The target is the HTH-type transcriptional activator HxlR: MVTKQFSGSPEDADLRRADSLAREIFSDVANKWALLIIEALGEGTLRFTGLRGEVEGISHKMLTQNLRMLERYGLVERRVHPTVPPRVEYTLTEPGQGLRRTVHVMCDWTHEHIGHIEASRRAFDAPQGVSSCRPNQSRHSTSASSGVSVPR

The starting design is a 67-residue minibinder: SFELFRAFYDYVKEGKTPEEFFDFIEENLGDSLTLQDAFYLIFLMQLRDPSEESVEASRRFLRRLFS

Folding the sequences together gives this model.
Amino acid sequence: MVTKQFSGSPEDADLRRADSLAREIFSDVANKWALLIIEALGEGTLRFTGLRGEVEGISHKMLTQNLRMLERYGLVERRVHPTVPPRVEYTLTEPGQGLRRTVHVMCDWTHEHIGHIEASRRAFDAPQGVSSCRPNQSRHSTSASSGVSVPR
Amino acid sequence: SFELFRAFYDYVKEGKTPEEFFDFIEENLGDSLTLQDAFYLIFLMQLRDPSEESVEASRRFLRRLFS
Repeated sequence: MVTKQFSGSPEDADLRRADSLAREIFSDVANKWALLIIEALGEGTLRFTGLRGEVEGISHKMLTQNLRMLERYGLVERRVHPTVPPRVEYTLTEPGQGLRRTVHVMCDWTHEHIGHIEASRRAFDAPQGVSSCRPNQSRHSTSASSGVSVPR
Repeated sequence: SFELFRAFYDYVKEGKTPEEFFDFIEENLGDSLTLQDAFYLIFLMQLRDPSEESVEASRRFLRRLFS
């Protein structure tokens, strides 16, 4: 059923805040390192050093920052076991698994359309100048994109 | 936009299936959806409903809109 009634009710205000928060979370976790950390954790549990070994190229600082962000949003659980010395482990929460499933759906779509994507990039990068390719950020896939500036 | 989140909220309240939700979106908002909007809706769905049915509905949705 589609409702046509939009109002400034308290319920609408709450829903707008929830929408804004959900979009903030989605935006913040849509980065190379966060997605690689989520995939490395998978359905299992890893310690900090294990995660750093699984996510090739990540610095200690980047891993720390991303784990804090993921924990802050409730996507990763940090558990301290009372051993000597203490054992600290990381695991995806149920919402974290939801994000992981989303990434898999997105990656499957990208794979199915890789030919079209490549053709579009060639057309966009044709000699019209450099209007769009200024910041060469990593893509959100296991295939590396160039971080190297360069005309194509 | 907020309209997408409102539609998702209504789907949760009404107890519809994931496929019914995505069919509604396609029929009523499909021509105006960006790829980013579609990914956002899939994110919301995967947070709410971890079922295999949900995943498959999400895959079909994306495939139908952007194939």

The site is helical. Binder helix 1 lies against target residues from Glu11 to Asp19, helix 3 covers a largely nonpolar surface around target Phe26, Leu99 and Met106, and helix 4 meets target Val105, Asp108, Trp109 and Glu112. All structures and binding effects here are computed, not measured, and may be mistaken. Each trial swaps binder residues in the template, the best design so far.

Trial 1 combines p.Glu27Lys and p.Leu47Arg. Glu27, in helix 2, has no stable target contact, while Leu47, in helix 3, rests on target Pro95. The pair likely makes the binder tighter than the starting design, and the variant becomes the template. Lys27 remains unengaged and Arg47 still meets Pro95, so the contacts do not explain the gain, and neither swap can be credited alone.

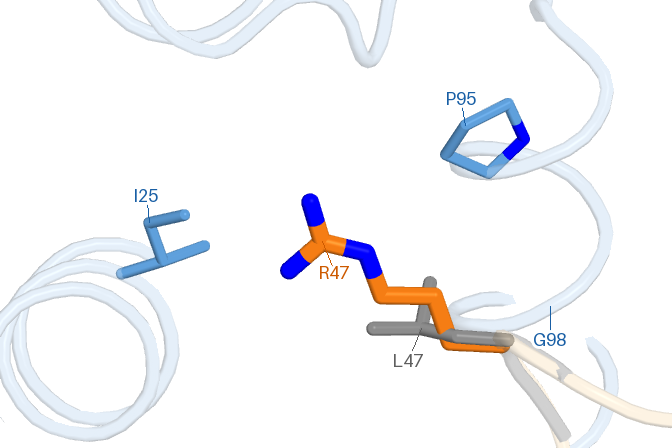
The p.Leu47Arg swap, with the old side chain in gray, the new one in orange, and target Ile25, Pro95 and Gly98 in blue. The close-ups each come from a single predicted structure, whose polar contacts are dashed; the description keeps to bonds found in a majority of the models.

Trial 2 makes p.Arg47Trp and p.Arg59Tyr. Arg47 touches target Pro95; Arg59, in helix 4, lies on target Val105 and forms a salt bridge with Asp108. One would expect this variant to bind much more weakly than the template. Trp47 moves onto target Ile25, Tyr73 and Leu75, Tyr59 keeps only Val105, and binder Gln46 loses its hydrogen bonds to target Arg101. The new aromatic packing apparently cannot repay the lost polar interactions.

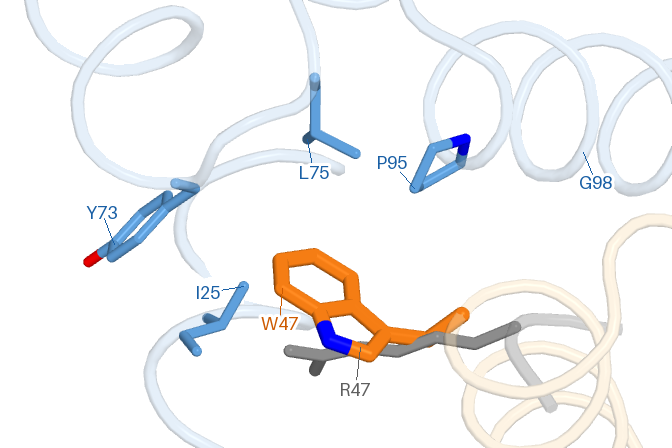
The p.Arg47Trp swap with target Ile25, Tyr73, Leu75 and Pro95.

Trial 3 pairs p.Gln46Glu with p.Ser58Met. Gln46, in helix 3, sits against target Gly98 and Arg101 and hydrogen-bonds to the latter; Ser58, in helix 4, touches target Val105. Predicted binding after these swaps is much weaker. The binder cannot be placed reliably, so the cause is unclear, although glutamate might have seemed a natural partner for arginine.

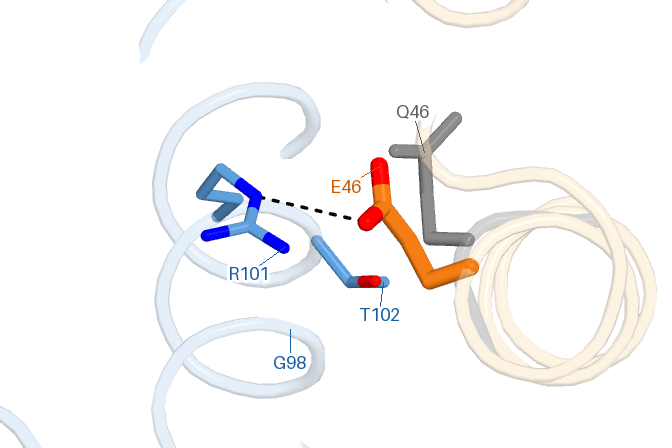
The p.Gln46Glu swap with target Gly98, Arg101 and Thr102.

Trial 4 applies p.Pro50Val in the loop between helices 3 and 4, where the proline grazes target Glu94 and Arg101. With this swap, computed binding goes down sharply. Val50 does settle against Arg101, so the cost may lie in the loop itself, whose backbone is no longer constrained by the proline ring.

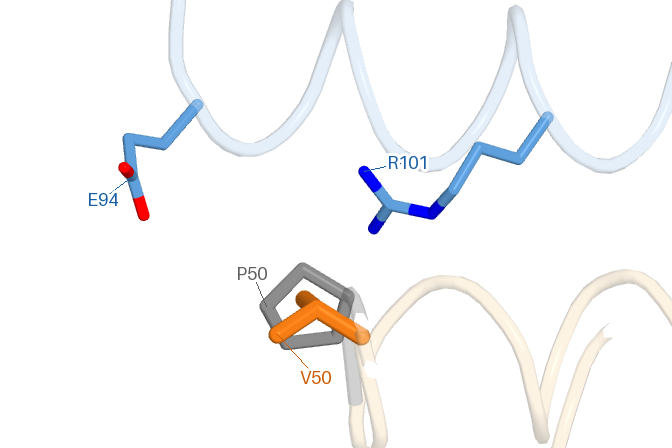
The p.Pro50Val swap with target Glu94 and Arg101.

Trial 5 makes p.Arg63Lys in helix 4, where the template's arginine only brushes target Glu112. The swap likely makes the binder much looser. Lys63 finds no lasting partner, and other contacts shift, with binder Tyr9 losing its hydrogen bond to target Glu11. Because the charge is unchanged, arginine's reach or its broad guanidinium group may matter, though so light a contact hardly explains so large an effect.

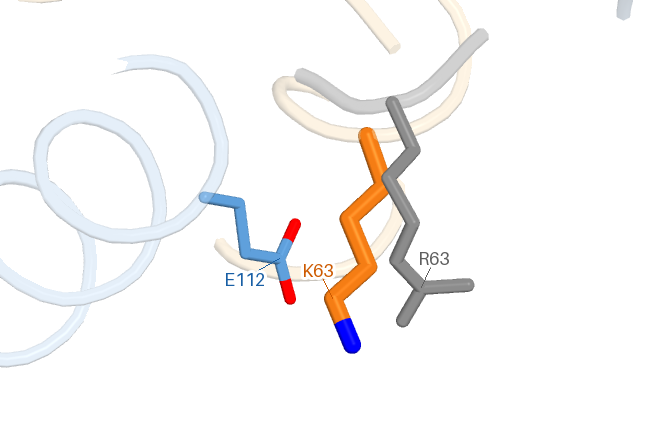
The p.Arg63Lys swap with target Glu112.

Trial 6 combines p.Tyr9Thr and p.Leu44Phe. Tyr9, in helix 1, lies against target Glu11 and Leu15 and hydrogen-bonds to Glu11; Leu44, in helix 3, just reaches target Ala22. One would expect far weaker binding than the template's. No dependable bound structure emerges. Threonine may be too short to reach Glu11, or phenylalanine too bulky near Ala22.

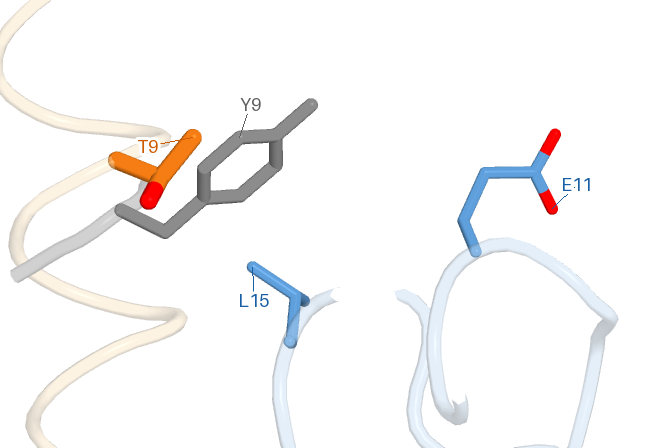
The p.Tyr9Thr swap with target Glu11 and Leu15.

Trial 7 makes p.Arg6Ser and p.Ile42Leu. Arg6, in helix 1, forms a salt bridge with target Asp12 and touches Leu15, while Ile42, in helix 3, contacts target Thr102 and Val105. Modelled binding afterward is much weaker, and the binder's position is uncertain. Serine cannot keep the salt bridge, which is a plausible cause, but the altered branching at position 42 could also contribute.

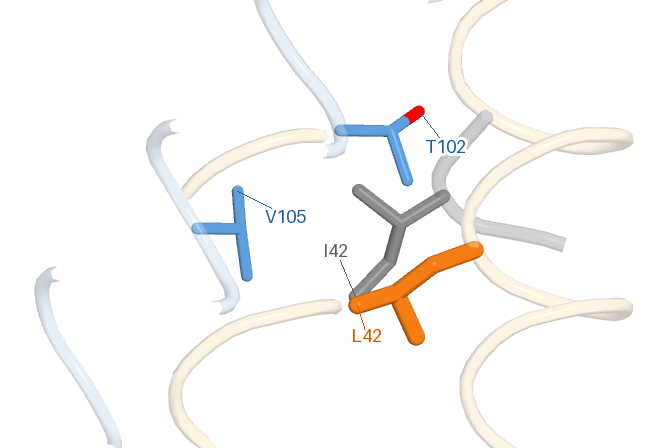
The p.Ile42Leu swap with target Thr102 and Val105.

Trial 8 pairs p.Phe2Lys with p.Arg59Asn. Phe2, in helix 1, spreads over target Leu15, Arg16 and Asp19, and Arg59 engages target Val105 and Asp108. When both swaps are made, predicted binding falls steeply, leaving no trustworthy view of the new contacts. Removing an aromatic face from helix 1 and a positive charge from helix 4 may weaken both flanks of the interface.

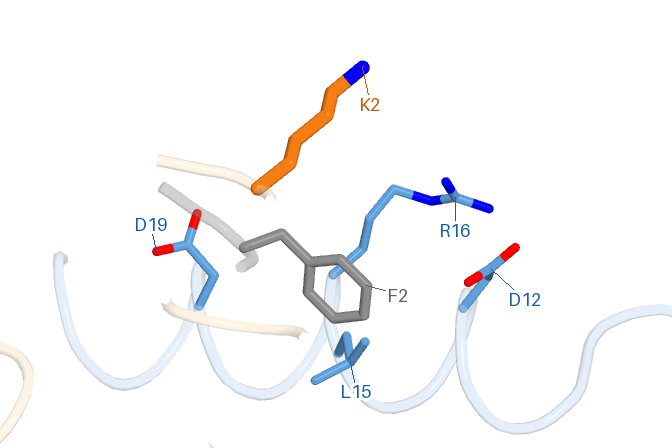
The p.Phe2Lys swap with target Asp12, Leu15, Arg16 and Asp19.

Trial 9, p.Gln46Asn, shortens the amide side chain that meets target Gly98 and Arg101. This likely makes the binder far looser than the template. Asn46 hydrogen-bonds to target Thr102 instead, while binder Pro50 and Val55 take up contact with Arg101. The shorter side chain seems unable to fill the space over Gly98.

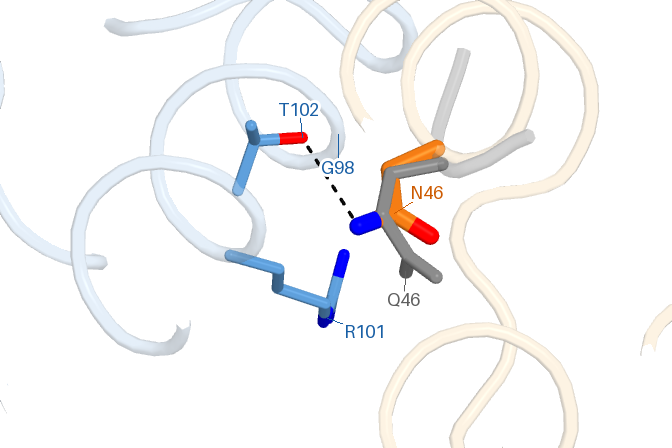
The p.Gln46Asn swap with target Gly98, Arg101 and Thr102.

Trial 10 changes neighbors in helix 3 with p.Phe43Leu and p.Leu44Val. Phe43 nestles among target Ile25, Phe26 and Leu99, and Leu44 skims target Ala22. The variant is expected to bind much more weakly. Its placement is unresolved, but both replacements are smaller and may leave this hydrophobic patch underfilled.

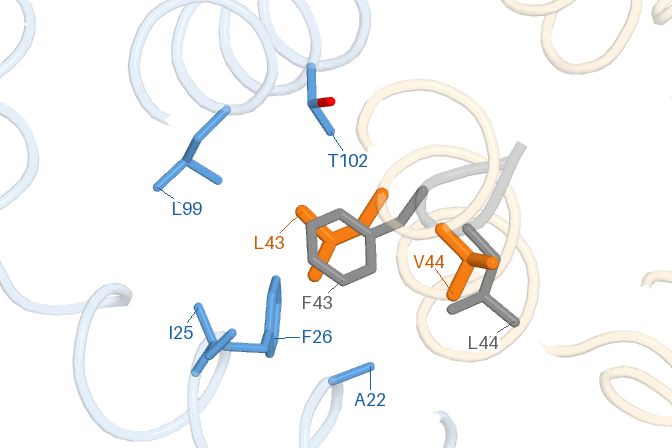
The p.Phe43Leu and p.Leu44Val swaps with target Ala22, Ile25, Phe26 and Leu99.

Trial 11 combines p.Gln46Ala and p.Ser54Phe. Gln46 engages target Gly98 and Arg101, whereas Ser54, in helix 4, has no regular target partner. Computed binding after the pair is much weaker. Ala46 contacts only target Thr102, which Phe54 merely grazes. As with asparagine, a short residue at position 46 gives up Gly98 and Arg101, although the added phenylalanine may share the blame.

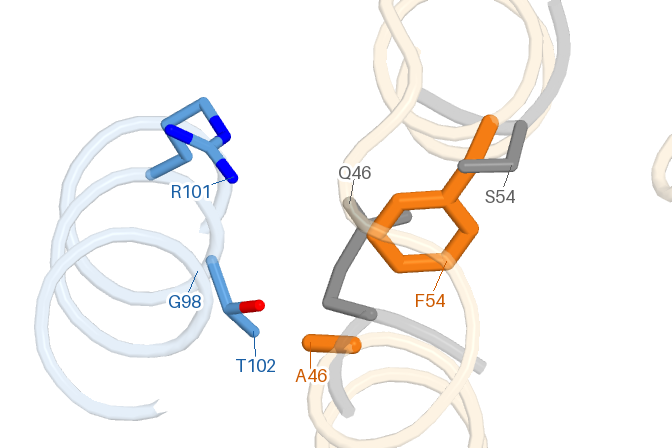
The p.Gln46Ala and p.Ser54Phe swaps with target Gly98, Arg101 and Thr102.

Trial 12 makes p.Gln46Leu, placing a nonpolar side chain where glutamine covers target Gly98 and hydrogen-bonds to Arg101. With this swap, predicted binding goes up, and the variant becomes the template. Leu46 spans target Gly98, Arg101 and Thr102, while binder Ile42 releases Thr102 and Val105. Binder Pro50 and Val55 gain contact with Arg101, but they also do so with Asn46 and Ala46. The likelier explanation is leucine's own fit: glycine has no side chain and leaves a hollow that a large enough hydrophobic group can fill.

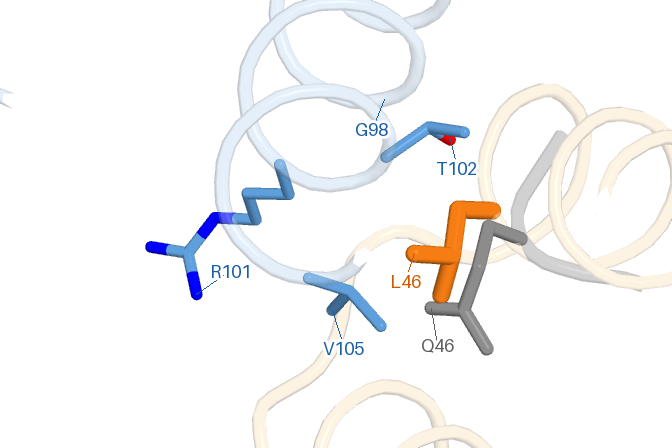
The p.Gln46Leu swap with target Gly98, Arg101, Thr102 and Val105.

Trial 13 pairs p.Thr34Val with p.Phe39Leu. Thr34, in the loop before helix 3, makes no persistent target contact, and Phe39, within that helix, leans on target Met106. Together the swaps likely make the binder tighter, and both enter the template. Val34 stays unengaged, Leu39 keeps Met106, and binder Ile42 and Ser58 regain target Thr102 and Val105, respectively. The smaller leucine may let the helices seat more closely, but its effect cannot be separated from the loop swap.

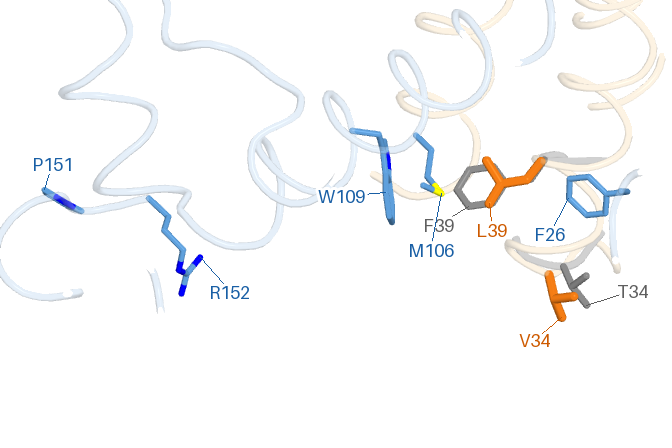
The p.Phe39Leu and p.Thr34Val swaps with target Phe26, Met106 and Trp109.

Trial 14 restores starting residues through p.Leu46Gln and p.Arg47Leu. Leu46 covers target Gly98, Arg101 and Thr102, and Arg47 rests on target Pro95. One would expect this variant to bind far more weakly than the template. Gln46 recovers its hydrogen bonds to Arg101 but lacks the Thr102 contact, Leu47 keeps Pro95, and binder Pro50 leaves target Glu94. The result fits a preference for nonpolar packing at position 46, though position 47 may contribute.

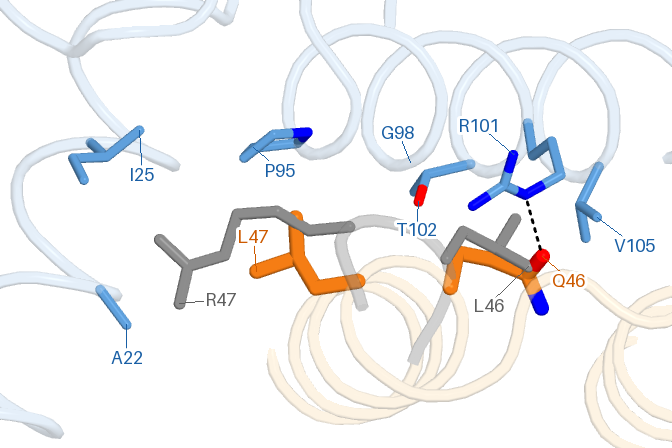
The p.Leu46Gln and p.Arg47Leu swaps with target Pro95, Gly98, Arg101 and Thr102.

Trial 15 makes p.Lys13Thr and p.Arg63Leu. Lys13, in helix 1, lightly touches target Glu11, and Arg63 in this template forms a salt bridge with target Glu112. Predicted binding after the swaps is much weaker. Thr13 has no stable partner, while Leu63 lies against target Trp109 and Glu112. Each swap removes a positive charge near a glutamate, a loss that the added packing probably fails to offset.

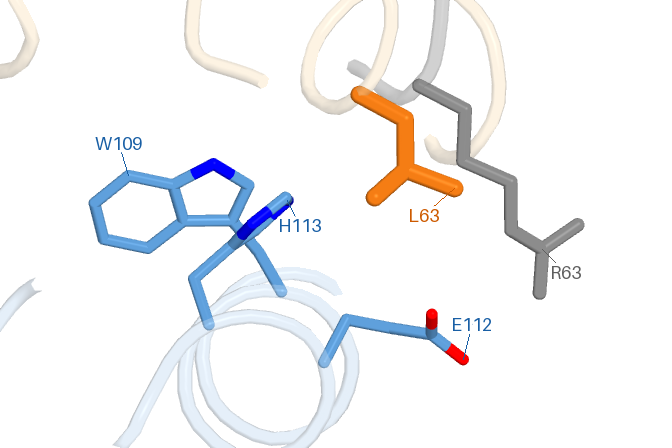
The p.Arg63Leu swap with target Trp109, Glu112 and His113.

Trial 16 applies p.Leu29Phe in helix 2, where the leucine has no sustained contact with the target. When this swap is made, modelled binding drops greatly. Phe29 is likewise unengaged, and binder Pro50 loses its contact with target Glu94. The interface offers little explanation; the larger ring may disturb the binder's own packing.

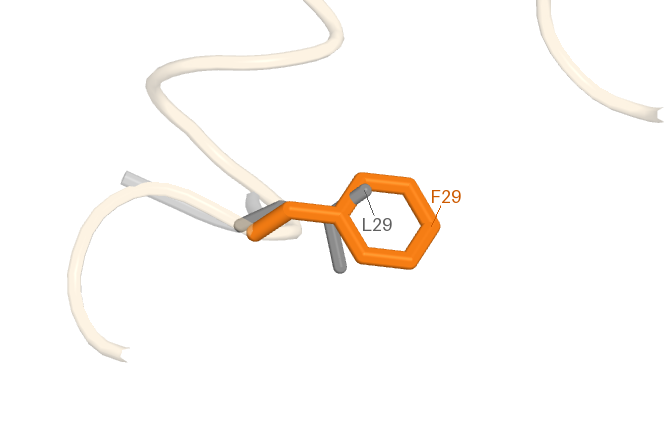
The p.Leu29Phe swap, with no target residue near enough to draw.

Trial 17 combines p.Tyr9Phe and p.Gln36Met. Tyr9 hydrogen-bonds to target Glu11 and contacts Leu15, and Gln36, in helix 3, brushes target Phe26. The pair likely makes the binder much looser. Met36 now lies against Phe26, while Phe9 keeps Leu15 but loses Glu11. This suggests a role for the tyrosine hydroxyl, consistent with trial 6, although neither trial isolates it.

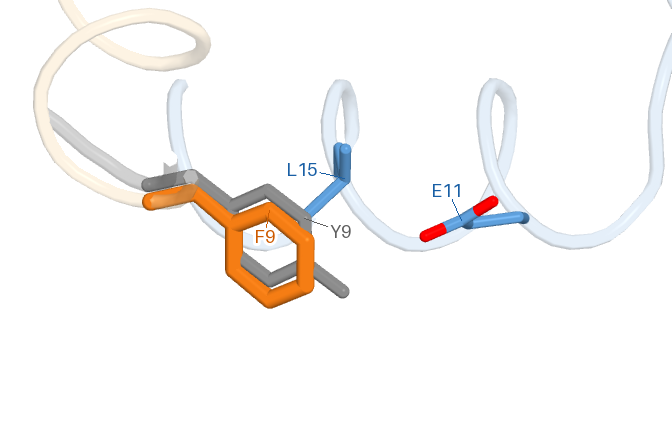
The p.Tyr9Phe swap with target Glu11 and Leu15.

Trial 18 makes p.Leu44Met at a residue in only marginal contact with target Ala22. One would expect the variant to bind much more weakly than the template. It yields no reliable complex, so contacts cannot account for the loss. Variants with phenylalanine or valine here also fare poorly, hinting that leucine's particular shape helps position helix 3.

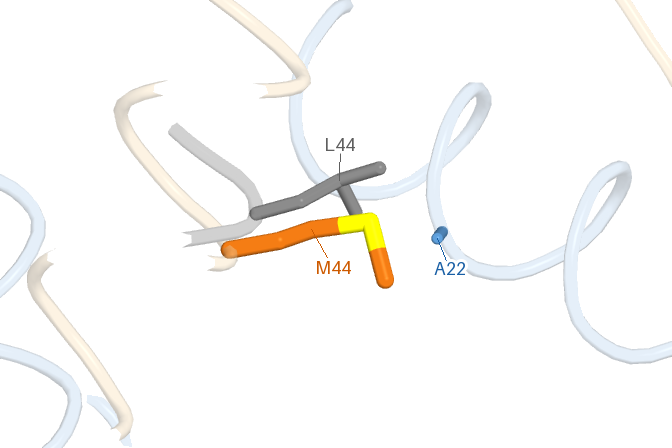
The p.Leu44Met swap with target Ala22.

The best design is the template from trial 13, which carries p.Glu27Lys, p.Thr34Val, p.Phe39Leu, p.Gln46Leu and p.Leu47Arg. It is predicted to bind far better than the starting design, and its interface is modelled with confidence.

Its sequence is: SFELFRAFYDYVKEGKTPEEFFDFIEKNLGDSLVLQDALYLIFLMLRRDPSEESVEASRRFLRRLFS

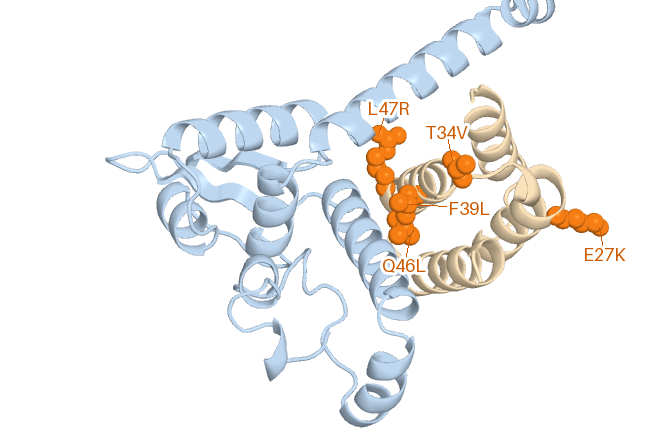
The final complex, with the target in pale blue, the binder in pale orange, and side chains that differ from the start as orange spheres.

Against HxlR, the predictions favor a closely fitted, mostly hydrophobic face on binder helix 3. Leu46 covers target Gly98, Arg101 and Thr102, Phe43 meets target Ile25, Phe26 and Leu99, and Leu39 and Ile42 rest on target Met106 and Thr102, respectively. Only Leu46 is shown to help on its own. Binder Tyr40, which hydrogen-bonds to target Asp19, and binder Leu35, Leu62 and Phe66, which gather around target Trp109, are also part of the interface but remain untested.

Around this core, the predictions favor binder arginines at positions 6, 59 and 63, facing target Asp12, Asp108 and Glu112. They also favor an aromatic residue at binder position 2 over target Leu15 and a tyrosine at position 9 reaching target Glu11, though most of this evidence comes from paired swaps. They disfavor short or polar side chains at binder position 46, loss of the flanking positive charges, and valine in place of the loop's Pro50. Even mild swaps at binder Leu29, Leu44 and Arg63 carry large predicted costs, so slight or absent contact with the target does not make a position free to change.